# Fitting a minibinder to an anti-sigma factor antagonist

A phenylalanine in a loop marks this site on the target, an anti-sigma factor antagonist from Actinophytocola. Nearby, a strand offers an arginine and an isoleucine, and a helix offers an alanine and a leucine. All structures and binding effects here are computed, and none is measured.

Target sequence: MVVHIEREIHDFVVLTRVHGELDHDSLDQLRRAFATALALATPPFPLVVDLDGVTFLTSAGLNELYLTDQRARARGVDLRIVATRREVLRPMEITRLTDLLDVRETLQDALSTAVTAKQP

Starting binder, 91 residues: SMKVLGKVMIRVYEILSKYFGDEDPEGVRFFRKIMKFLFRFAEKHPDAFDKALDAKDDEEFLERIKDTIADENPEIEEILEEVIERVRRAR

Here is the predicted structure of the unmutated complex.
């Protein structure tokens, strides 16, 4: 199993980039990386998880994204997901996770701290 | 300026990750405490950390942060001293 996870900080935003397969075999590494990223996050700045390097996303990975979002909300931290690939978006759409999570098409948009851009 | 503080945050994260490990609970707790204080300190003193980024190495950077906040927060000063000691032992 090869999952590669990188962490960066951009203008107070903690960015976690995931490469490889998000499945049962990578779950412990994912849990630790996401828990650490959330612990480093500084409200009101968002936590960003970039999934555009992900090649396969299973129910285990989907559940971890869901749980991370719940934990982030409990701390007052907005979780933003960068996802454009079919291998990621399709499983999320099928499970309706795209209705729950804040999915962004670009890293630039996800890293933005402009809080009023979404409302008319 | 908040641009300088953003760079300080990156440097603090890099130091703590290097000497504690990037998922170590103590290093993460130190990061949160340090940055929570520095964020509020920089709101009142916007140019306070301009010189810290000119530091030649990790030890000097941390010393400059500690000197800048001088006596404002004993808990943060103690944390910084512990991180500095960790950096020294790794040499």
């Amino acid at each position: 199993m090869v999952v590669h996870i990188e962490r960066e900080i951009h203008d107070f935003v903690v960015l976690t980039r995931v490469h490889g397969e998000l499945d049962h075999d990578s779950l412990d590494q994912l849990r630790r990386a996401f828990a650490t990223a959330l612990a480093l996050a500084t409200p009101p700045f968002p936590l960003v998880v970039d999934l555009d390097g992900v090649t396969f996303l299973t129910s285990a990975g989907l559940n971890e994204l869901y749980l991370t979002d719940q934990r982030a909300r409990a701390r007052g931290v907005d979780l933003r997901i960068v996802a454009t690939r079919r291998e990621v978006l399709r499983p999320m759409e099928i499970t309706r996770l795209t209705d729950l999570l804040d999915v962004r098409e670009t890293l630039q948009d996800a890293l933005s701290t402009a809080v009023t851009a979404k409302q008319p | 300026s908040m641009k300088v503080l953003g760079k300080v945050m990156i440097r603090v994260y890099e130091i703590l990750s290097k000497y504690f490990g990037d998922e170590d609970p103590e290093g993460v707790r130190f990061f949160r405490k340090i940055m929570k204080f520095l964020f509020r300190f920089a709101e009142k003193h916007p140019d306070a950390f301009d010189k810290a980024l000119d530091a030649k190495d990790d030890e000097e950077f941390l010393e400059r942060i500690k000197d800048t906040i001088a006596d404002e927060n004993p808990e943060i000063e103690e944390i910084l001293e512990e991180v500095i000691e960790r950096v020294r032992r790794a040499r």

The binder meets the site mainly through helices 1 and 2 and their connecting loop. Each design makes swaps in the parent sequence, the best binder so far, which stays unless it is outdone. Target residues are always labelled as such.

## Design 1

Problem: In helix 1, Met9 rests against target Ile9 and Phe12, and Tyr13 against target Arg7, Ile9 and Leu40. After Met9Leu and Tyr13Ile, does the binder bind more or less avidly?

Solution: Far less avidly, the prediction suggests. No reliable placement emerges. Isoleucine may be too short to replace the tyrosine ring, though neither swap is tested alone.

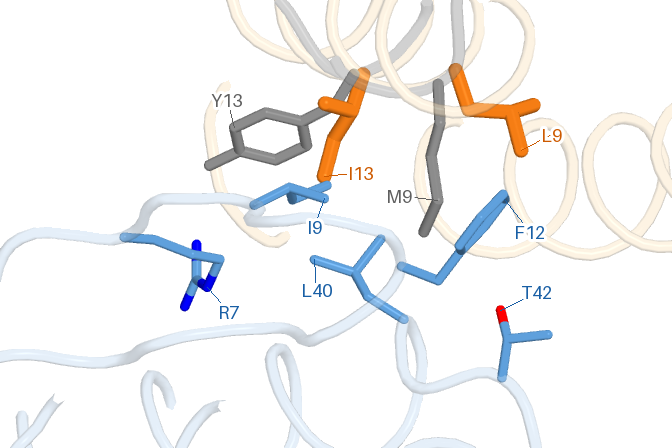
Tyr13Ile and Met9Leu overlaid on the parent's pose, with old side chains gray, new ones orange, and target residues including Arg7, Ile9 and Phe12 blue. In every panel, a dashed line is a polar contact in that particular model; the description keeps to bonds found in a majority of the models.

## Design 2

Problem: Ile10 in helix 1 touches target Ile9, while Met35 in helix 2 has no lasting partner. What happens to affinity with Ile10Lys and Met35His?

Solution: Predicted affinity rises, and both swaps enter the parent sequence. His35 hydrogen-bonds to the backbone of target Phe12 and nestles among target Phe12, Thr42 and Phe45. This anchor plausibly outweighs the losses: Lys10 only grazes target Ile9, Met9 leaves it, Tyr13 leaves target Leu40, and Asp22 loses its backbone hydrogen bond to target Arg7.

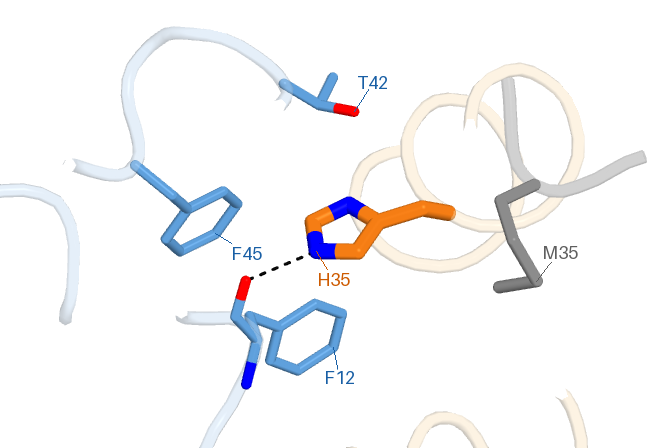
Met35His with target Phe12, Thr42 and Phe45.

## Design 3

Problem: Gly6 in helix 1 skims target Asp11 and Phe12, and Glu23 in the connecting loop meets target Thr36. Would Gly6Tyr and Glu23Tyr compromise the binder's hold?

Solution: Yes, severely in the prediction, which leaves the binding geometry uncertain. Either ring might crowd the interface, particularly where glycine has no side chain.

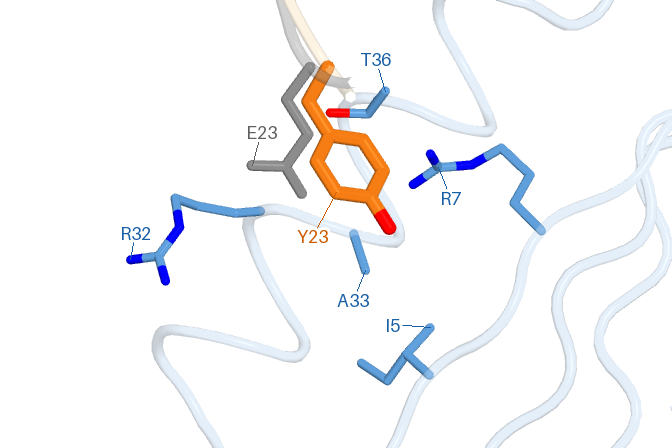
Glu23Tyr overlaid on the parent's pose, near target Arg7, Arg32 and Thr36.

## Design 4

Problem: In that loop, Asp22 forms a salt bridge with target Arg7, and Glu23 touches target Thr36. After Asp22Asn and Glu23Tyr, is binding more or less avid?

Solution: Much less avid, it seems, with no dependable complex predicted. Removing both negative charges near target arginines could be responsible, as could tyrosine's bulk.

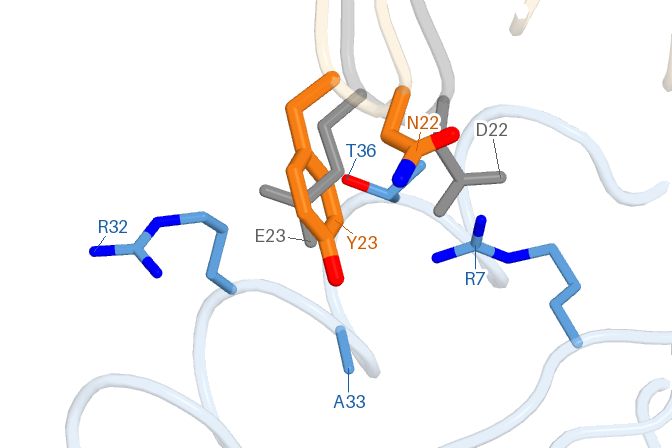
Asp22Asn and Glu23Tyr with target Arg7, Arg32 and Thr36.

## Design 5

Problem: In helix 2, Val28 lies against target Ala39 and Leu40, and Phe31 against target Ile9 and Leu40. What happens to affinity when Val28Ile and Phe31Ile are introduced?

Solution: Computed affinity falls steeply, and the binder finds no clear seat. Both positions stay hydrophobic, so shape probably matters at one or both.

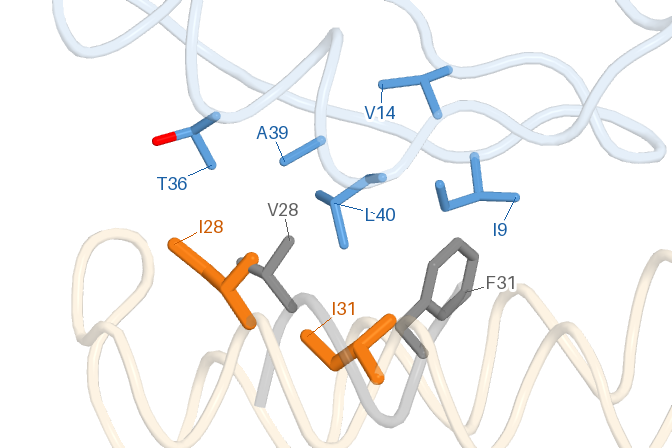
Val28Ile and Phe31Ile with target Ile9, Ala39 and Leu40.

## Design 6

Problem: Lys10 brushes target Ile9, Tyr13 covers target Arg7 and Ile9, and Glu23 meets target Thr36. The binder's Arg32, in helix 2, hydrogen-bonds to the backbone of target Ala39. Would Lys10Leu, Tyr13Arg, Glu23Thr and Arg32Glu loosen the hold?

Solution: Yes, a large loss is predicted, without a trustworthy pose. Arg13 might repel target Arg7, but four simultaneous swaps obscure the cause.

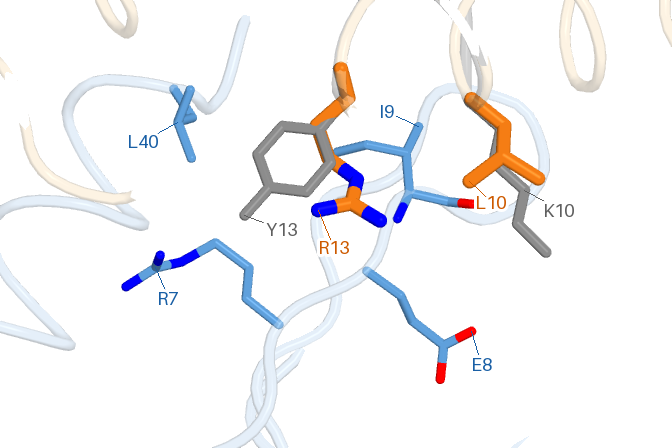
Tyr13Arg and Lys10Leu overlaid on the parent's pose, near target Arg7, Glu8 and Ile9.

## Design 7

Problem: Tyr13 lies over target Arg7 and Ile9, while Phe39 in helix 2 contacts target Phe12, Phe45 and Val115. After Tyr13Arg and Phe39Tyr, does the binder bind more or less avidly?

Solution: Far less avidly, as modelled, and its position is unresolved. Placing a positive charge beside target Arg7 seems more disruptive than adding a hydroxyl to Phe39.

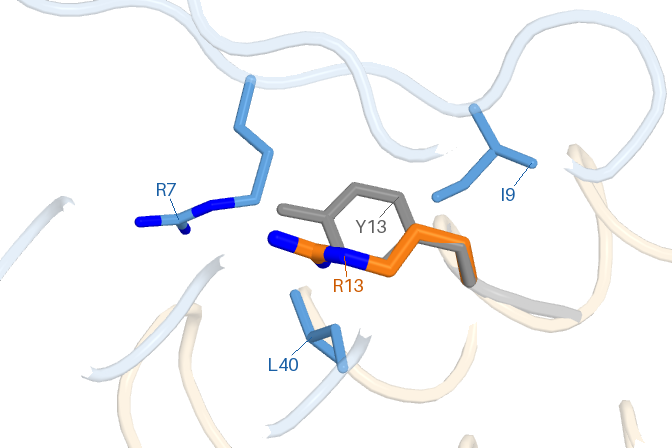
Tyr13Arg overlaid on the parent's pose, near target Arg7, Ile9 and Leu40.

## Design 8

Problem: Tyr13 contacts target Arg7 and Ile9, and Lys36 in helix 2 leans on target Thr42. What happens to affinity with Tyr13Leu and Lys36Glu?

Solution: Predicted affinity drops sharply, with no convincing docking. Leucine may be a poor substitute for a broad aromatic face, although the charge reversal could also contribute.

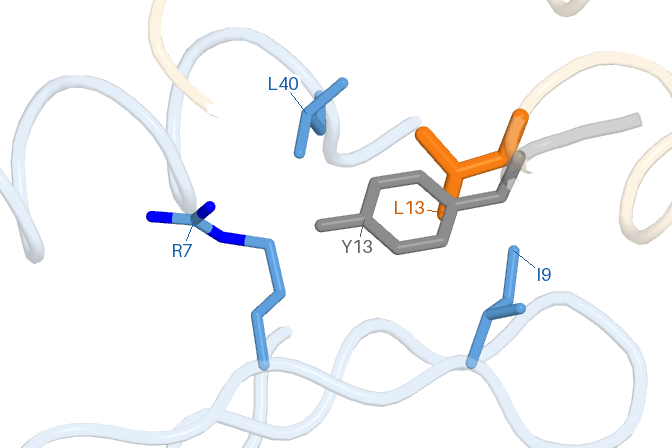
Tyr13Leu with target Arg7, Ile9 and Leu40.

## Design 9

Problem: Gly6 makes glancing contact with target Asp11 and Phe12, and Leu80 in helix 5 has no steady target partner. Would Gly6Ala and Leu80Phe compromise the hold?

Solution: Unlikely; the hold is predicted to tighten greatly, and both swaps are kept. Ala6 settles against target Phe12, Lys10 gains a salt bridge to target Glu8, Tyr13 regains target Leu40, and Asp22 recovers its backbone hydrogen bond to target Arg7. Alanine plausibly fills a small gap and steadies the helix. Phe80 stays off the interface but might help through the fold.

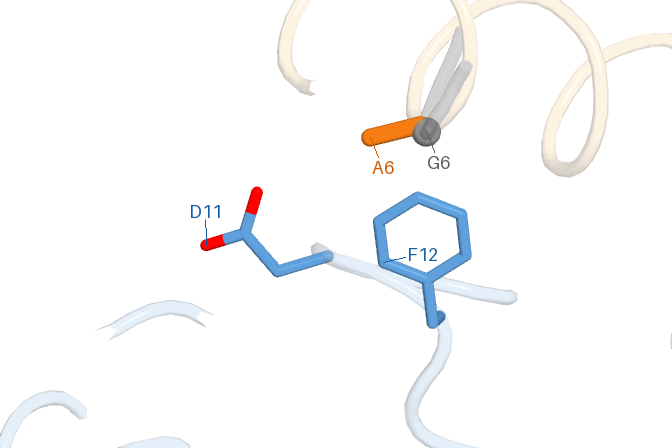
Gly6Ala with target Asp11 and Phe12.

## Design 10

Problem: Tyr13 now spans target Arg7, Glu8, Ile9 and Leu40. Binder Arg32 lies along target Ala39 and Leu40, hydrogen-bonding to the former's backbone. After Tyr13Met and Arg32Gly, is binding more or less avid?

Solution: Much less avid in the computation, which yields no reliable arrangement. Methionine lacks the ring, and glycine removes a hydrogen-bonding side chain and may loosen helix 2.

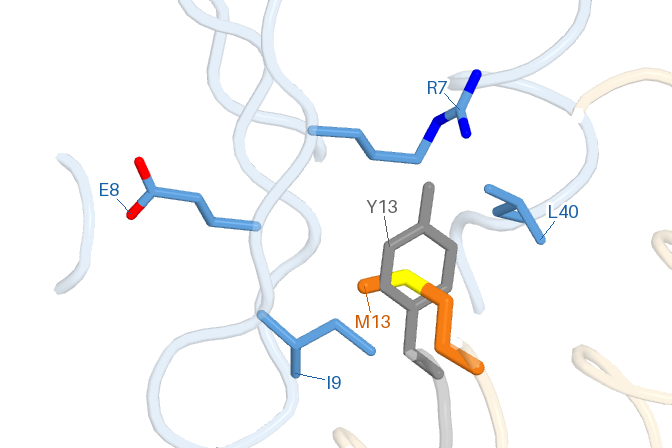
Tyr13Met with target Arg7, Glu8, Ile9 and Leu40.

## Design 11

Problem: Asp22 holds target Arg7 by salt bridge and backbone hydrogen bond, and Phe39 touches target Phe12, Phe45 and Val115. What happens to affinity with Asp22Pro and Phe39Tyr?

Solution: Predicted affinity holds about steady, so the parent sequence stays. Pro22 keeps the backbone bond, and Tyr39 keeps target Phe12 and Phe45. The salt bridge and the contact with target Val115 look dispensable.

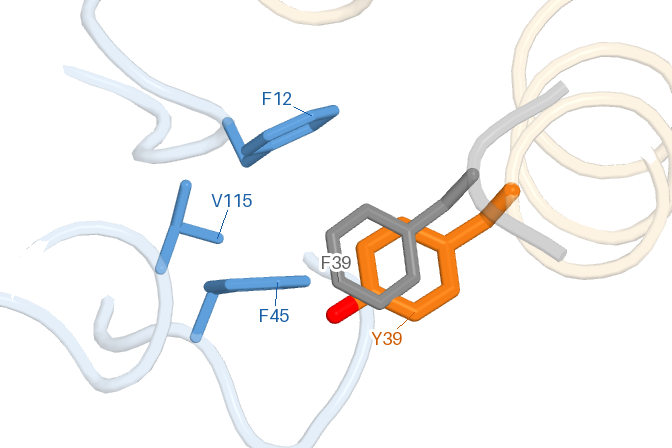
Phe39Tyr with target Phe12, Phe45 and Val115.

## Design 12

Problem: Along helix 1, Leu5, Ala6 and Met9 cradle target Phe12, while Lys10 pairs with target Glu8. Would Leu5Phe, Ala6Val, Met9Tyr and Lys10Asn weaken the hold?

Solution: Yes, the modelled hold weakens drastically, and placement becomes uncertain. Three larger side chains probably overfill the space around target Phe12, and asparagine cannot form the salt bridge.

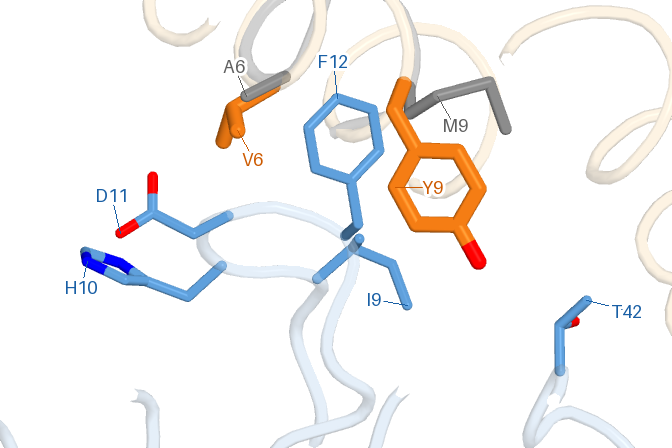
Met9Tyr and Ala6Val overlaid on the parent's pose, near target Ile9, Asp11 and Phe12.

## Design 13

Problem: Tyr13 bridges the target's strand and its Leu40, while binder Arg32 touches target Leu40 and bonds to the backbone of target Ala39. After Tyr13Met and Arg32Gln, is binding more or less avid?

Solution: Far less avid, it appears, with no credible pose computed. Glutamine suits helices better than glycine yet brings no rescue, suggesting that tyrosine's ring, arginine's reach or both matter.

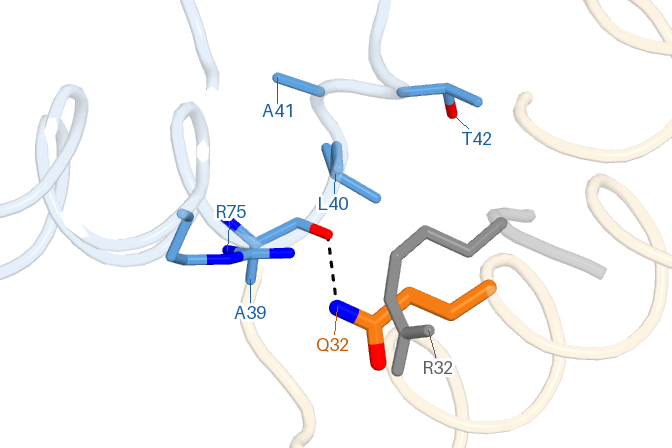
Arg32Gln with target Ala39, Leu40 and Arg75.

## Design 14

Problem: Lys3 in helix 1 grazes target Gln119. Glu23 touches target Thr36 and forms a salt bridge with target Arg32. What happens to affinity with Lys3Asn and Glu23Tyr?

Solution: Expected affinity falls a long way. Asn3 has no steady partner, and Tyr23 touches target Arg32 and Thr36 without pairing charges. The salt bridges to target Arg7 and Glu8 also vanish, as does Tyr13's contact with target Leu40. The loop swap seems the likelier cause.

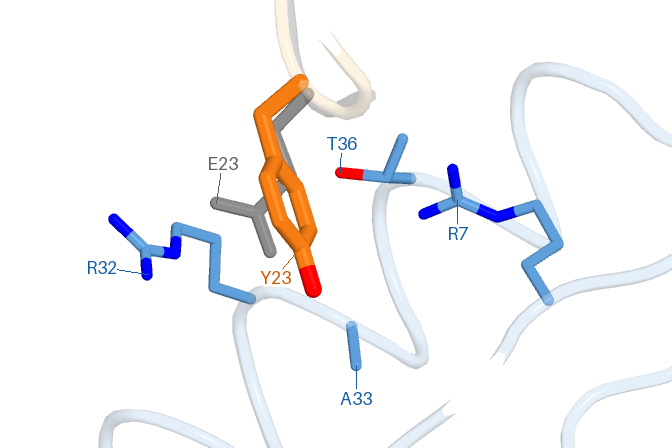
Glu23Tyr with target Arg7, Arg32, Ala33 and Thr36.

## Design 15

Problem: Glu23 engages target Arg32 and Thr36, and Phe31 presses against target Ile9 and Leu40. Would Glu23Tyr and Phe31Met compromise the hold?

Solution: Yes, heavily, according to a prediction that cannot place the binder reliably. Losing the acid may hurt, and flexible methionine may cover the hydrophobic patch less well than a ring.

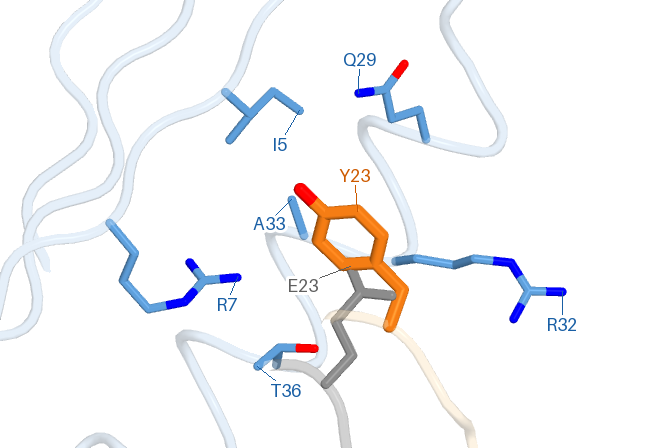
Glu23Tyr with target Arg7, Gln29, Arg32 and Thr36.

## Design 16

Problem: Met2, just before helix 1, and Leu5 both touch target Phe12. After Met2Phe and Leu5Gln, does the binder bind more or less avidly?

Solution: Apparently neither; predicted binding looks about the same, and neither swap is kept. Both new residues still reach target Phe12. Ala6 gains target Asp11 and Phe31 gains target Val14, perhaps offsetting lost links from Lys10, Tyr13 and Asp22 to target Glu8, Leu40 and Arg7, respectively.

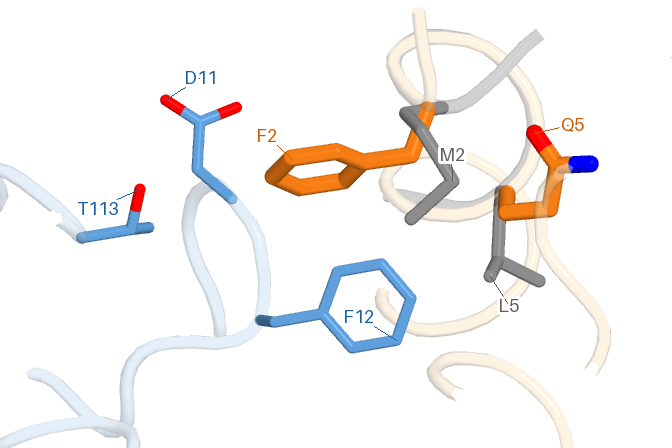
Met2Phe and Leu5Gln with target Asp11, Phe12 and Thr113.

## Design 17

Problem: Met9 touches target Phe12, and Phe39 meets target Phe12, Phe45 and Val115. Phe30 and Phe41 in helix 2 lack steady target contacts. What happens to affinity with Met9Leu, Phe30Tyr, Phe39Tyr and Phe41Leu?

Solution: Computed affinity rises, and all four swaps carry forward. Leu9 reaches target Ile9 and Phe12, and Tyr39 lies against target Phe12, Pro44 and Phe45. Tyr30 and Leu41 stay off the interface. Met2 gains target Phe45 and Leu38 gains target Phe12, while Lys10, Tyr13 and Glu23 lose links to target Glu8, Leu40 and Arg32, respectively. A snugger fit around the target's rings may explain the gain, though no swap is isolated.

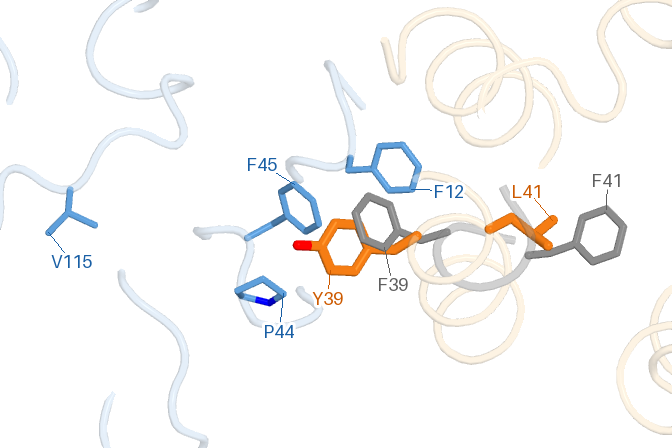
Phe39Tyr and Phe41Leu with target Phe12, Pro44, Phe45 and Val115.

## Design 18

Problem: Neither Glu43 in helix 2 nor Asp57 in a later loop makes lasting target contact. Would Glu43Gln and Asp57Ser compromise the hold?

Solution: Unlikely; the predicted hold stays about the same, and the parent sequence stands. Neither new residue engages the target, and Leu5 slips off target Phe12 at no evident cost.

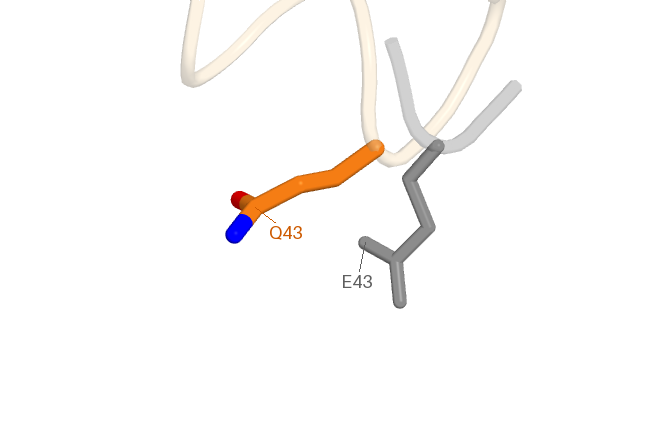
Glu43Gln, with no target residue close enough to draw.

## What this target wants

Design 17 is the overall best, with a confidently modelled interface and far better predicted binding than the start. It carries Gly6Ala, Met9Leu, Ile10Lys, Phe30Tyr, Met35His, Phe39Tyr, Phe41Leu and Leu80Phe.

Final sequence: SMKVLAKVLKRVYEILSKYFGDEDPEGVRYFRKIHKFLYRLAEKHPDAFDKALDAKDDEEFLERIKDTIADENPEIEEIFEEVIERVRRAR

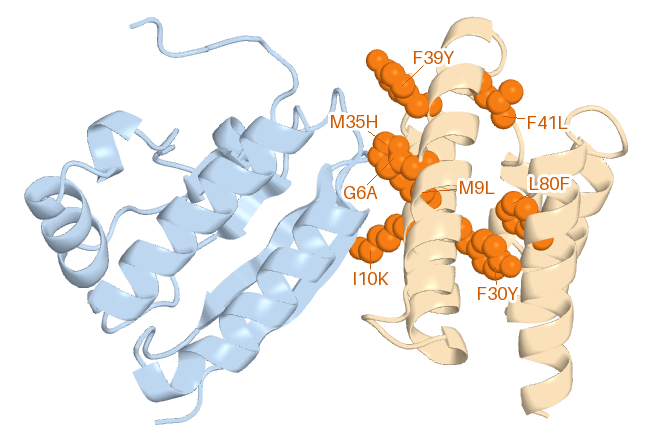
The final complex, with the target pale blue, the binder pale orange, and side chains that differ from the start as orange spheres.

The predictions favor a close-fitting pocket for target Phe12: small Ala6, hydrophobic Leu9 and Leu38, an aromatic ring at binder position 39, and His35 hydrogen-bonding to the target backbone. Binder positions 2 and 5 appear more forgiving, and position 22 can do without its charge.

Beside that pocket, they favor Tyr13 lying over target Ile9 and hydrogen-bonding to target Arg7, Val28 and Phe31 against target Leu40, the binder's long Arg32 along target Ala39, and acidic Glu23 near target Thr36.

Because swaps always come in groups, these preferences are inferences. The predictions argue most consistently against replacing Tyr13 or Glu23, and they also discourage bulk at binder position 6, removing the ring of Phe31, or shortening binder Arg32.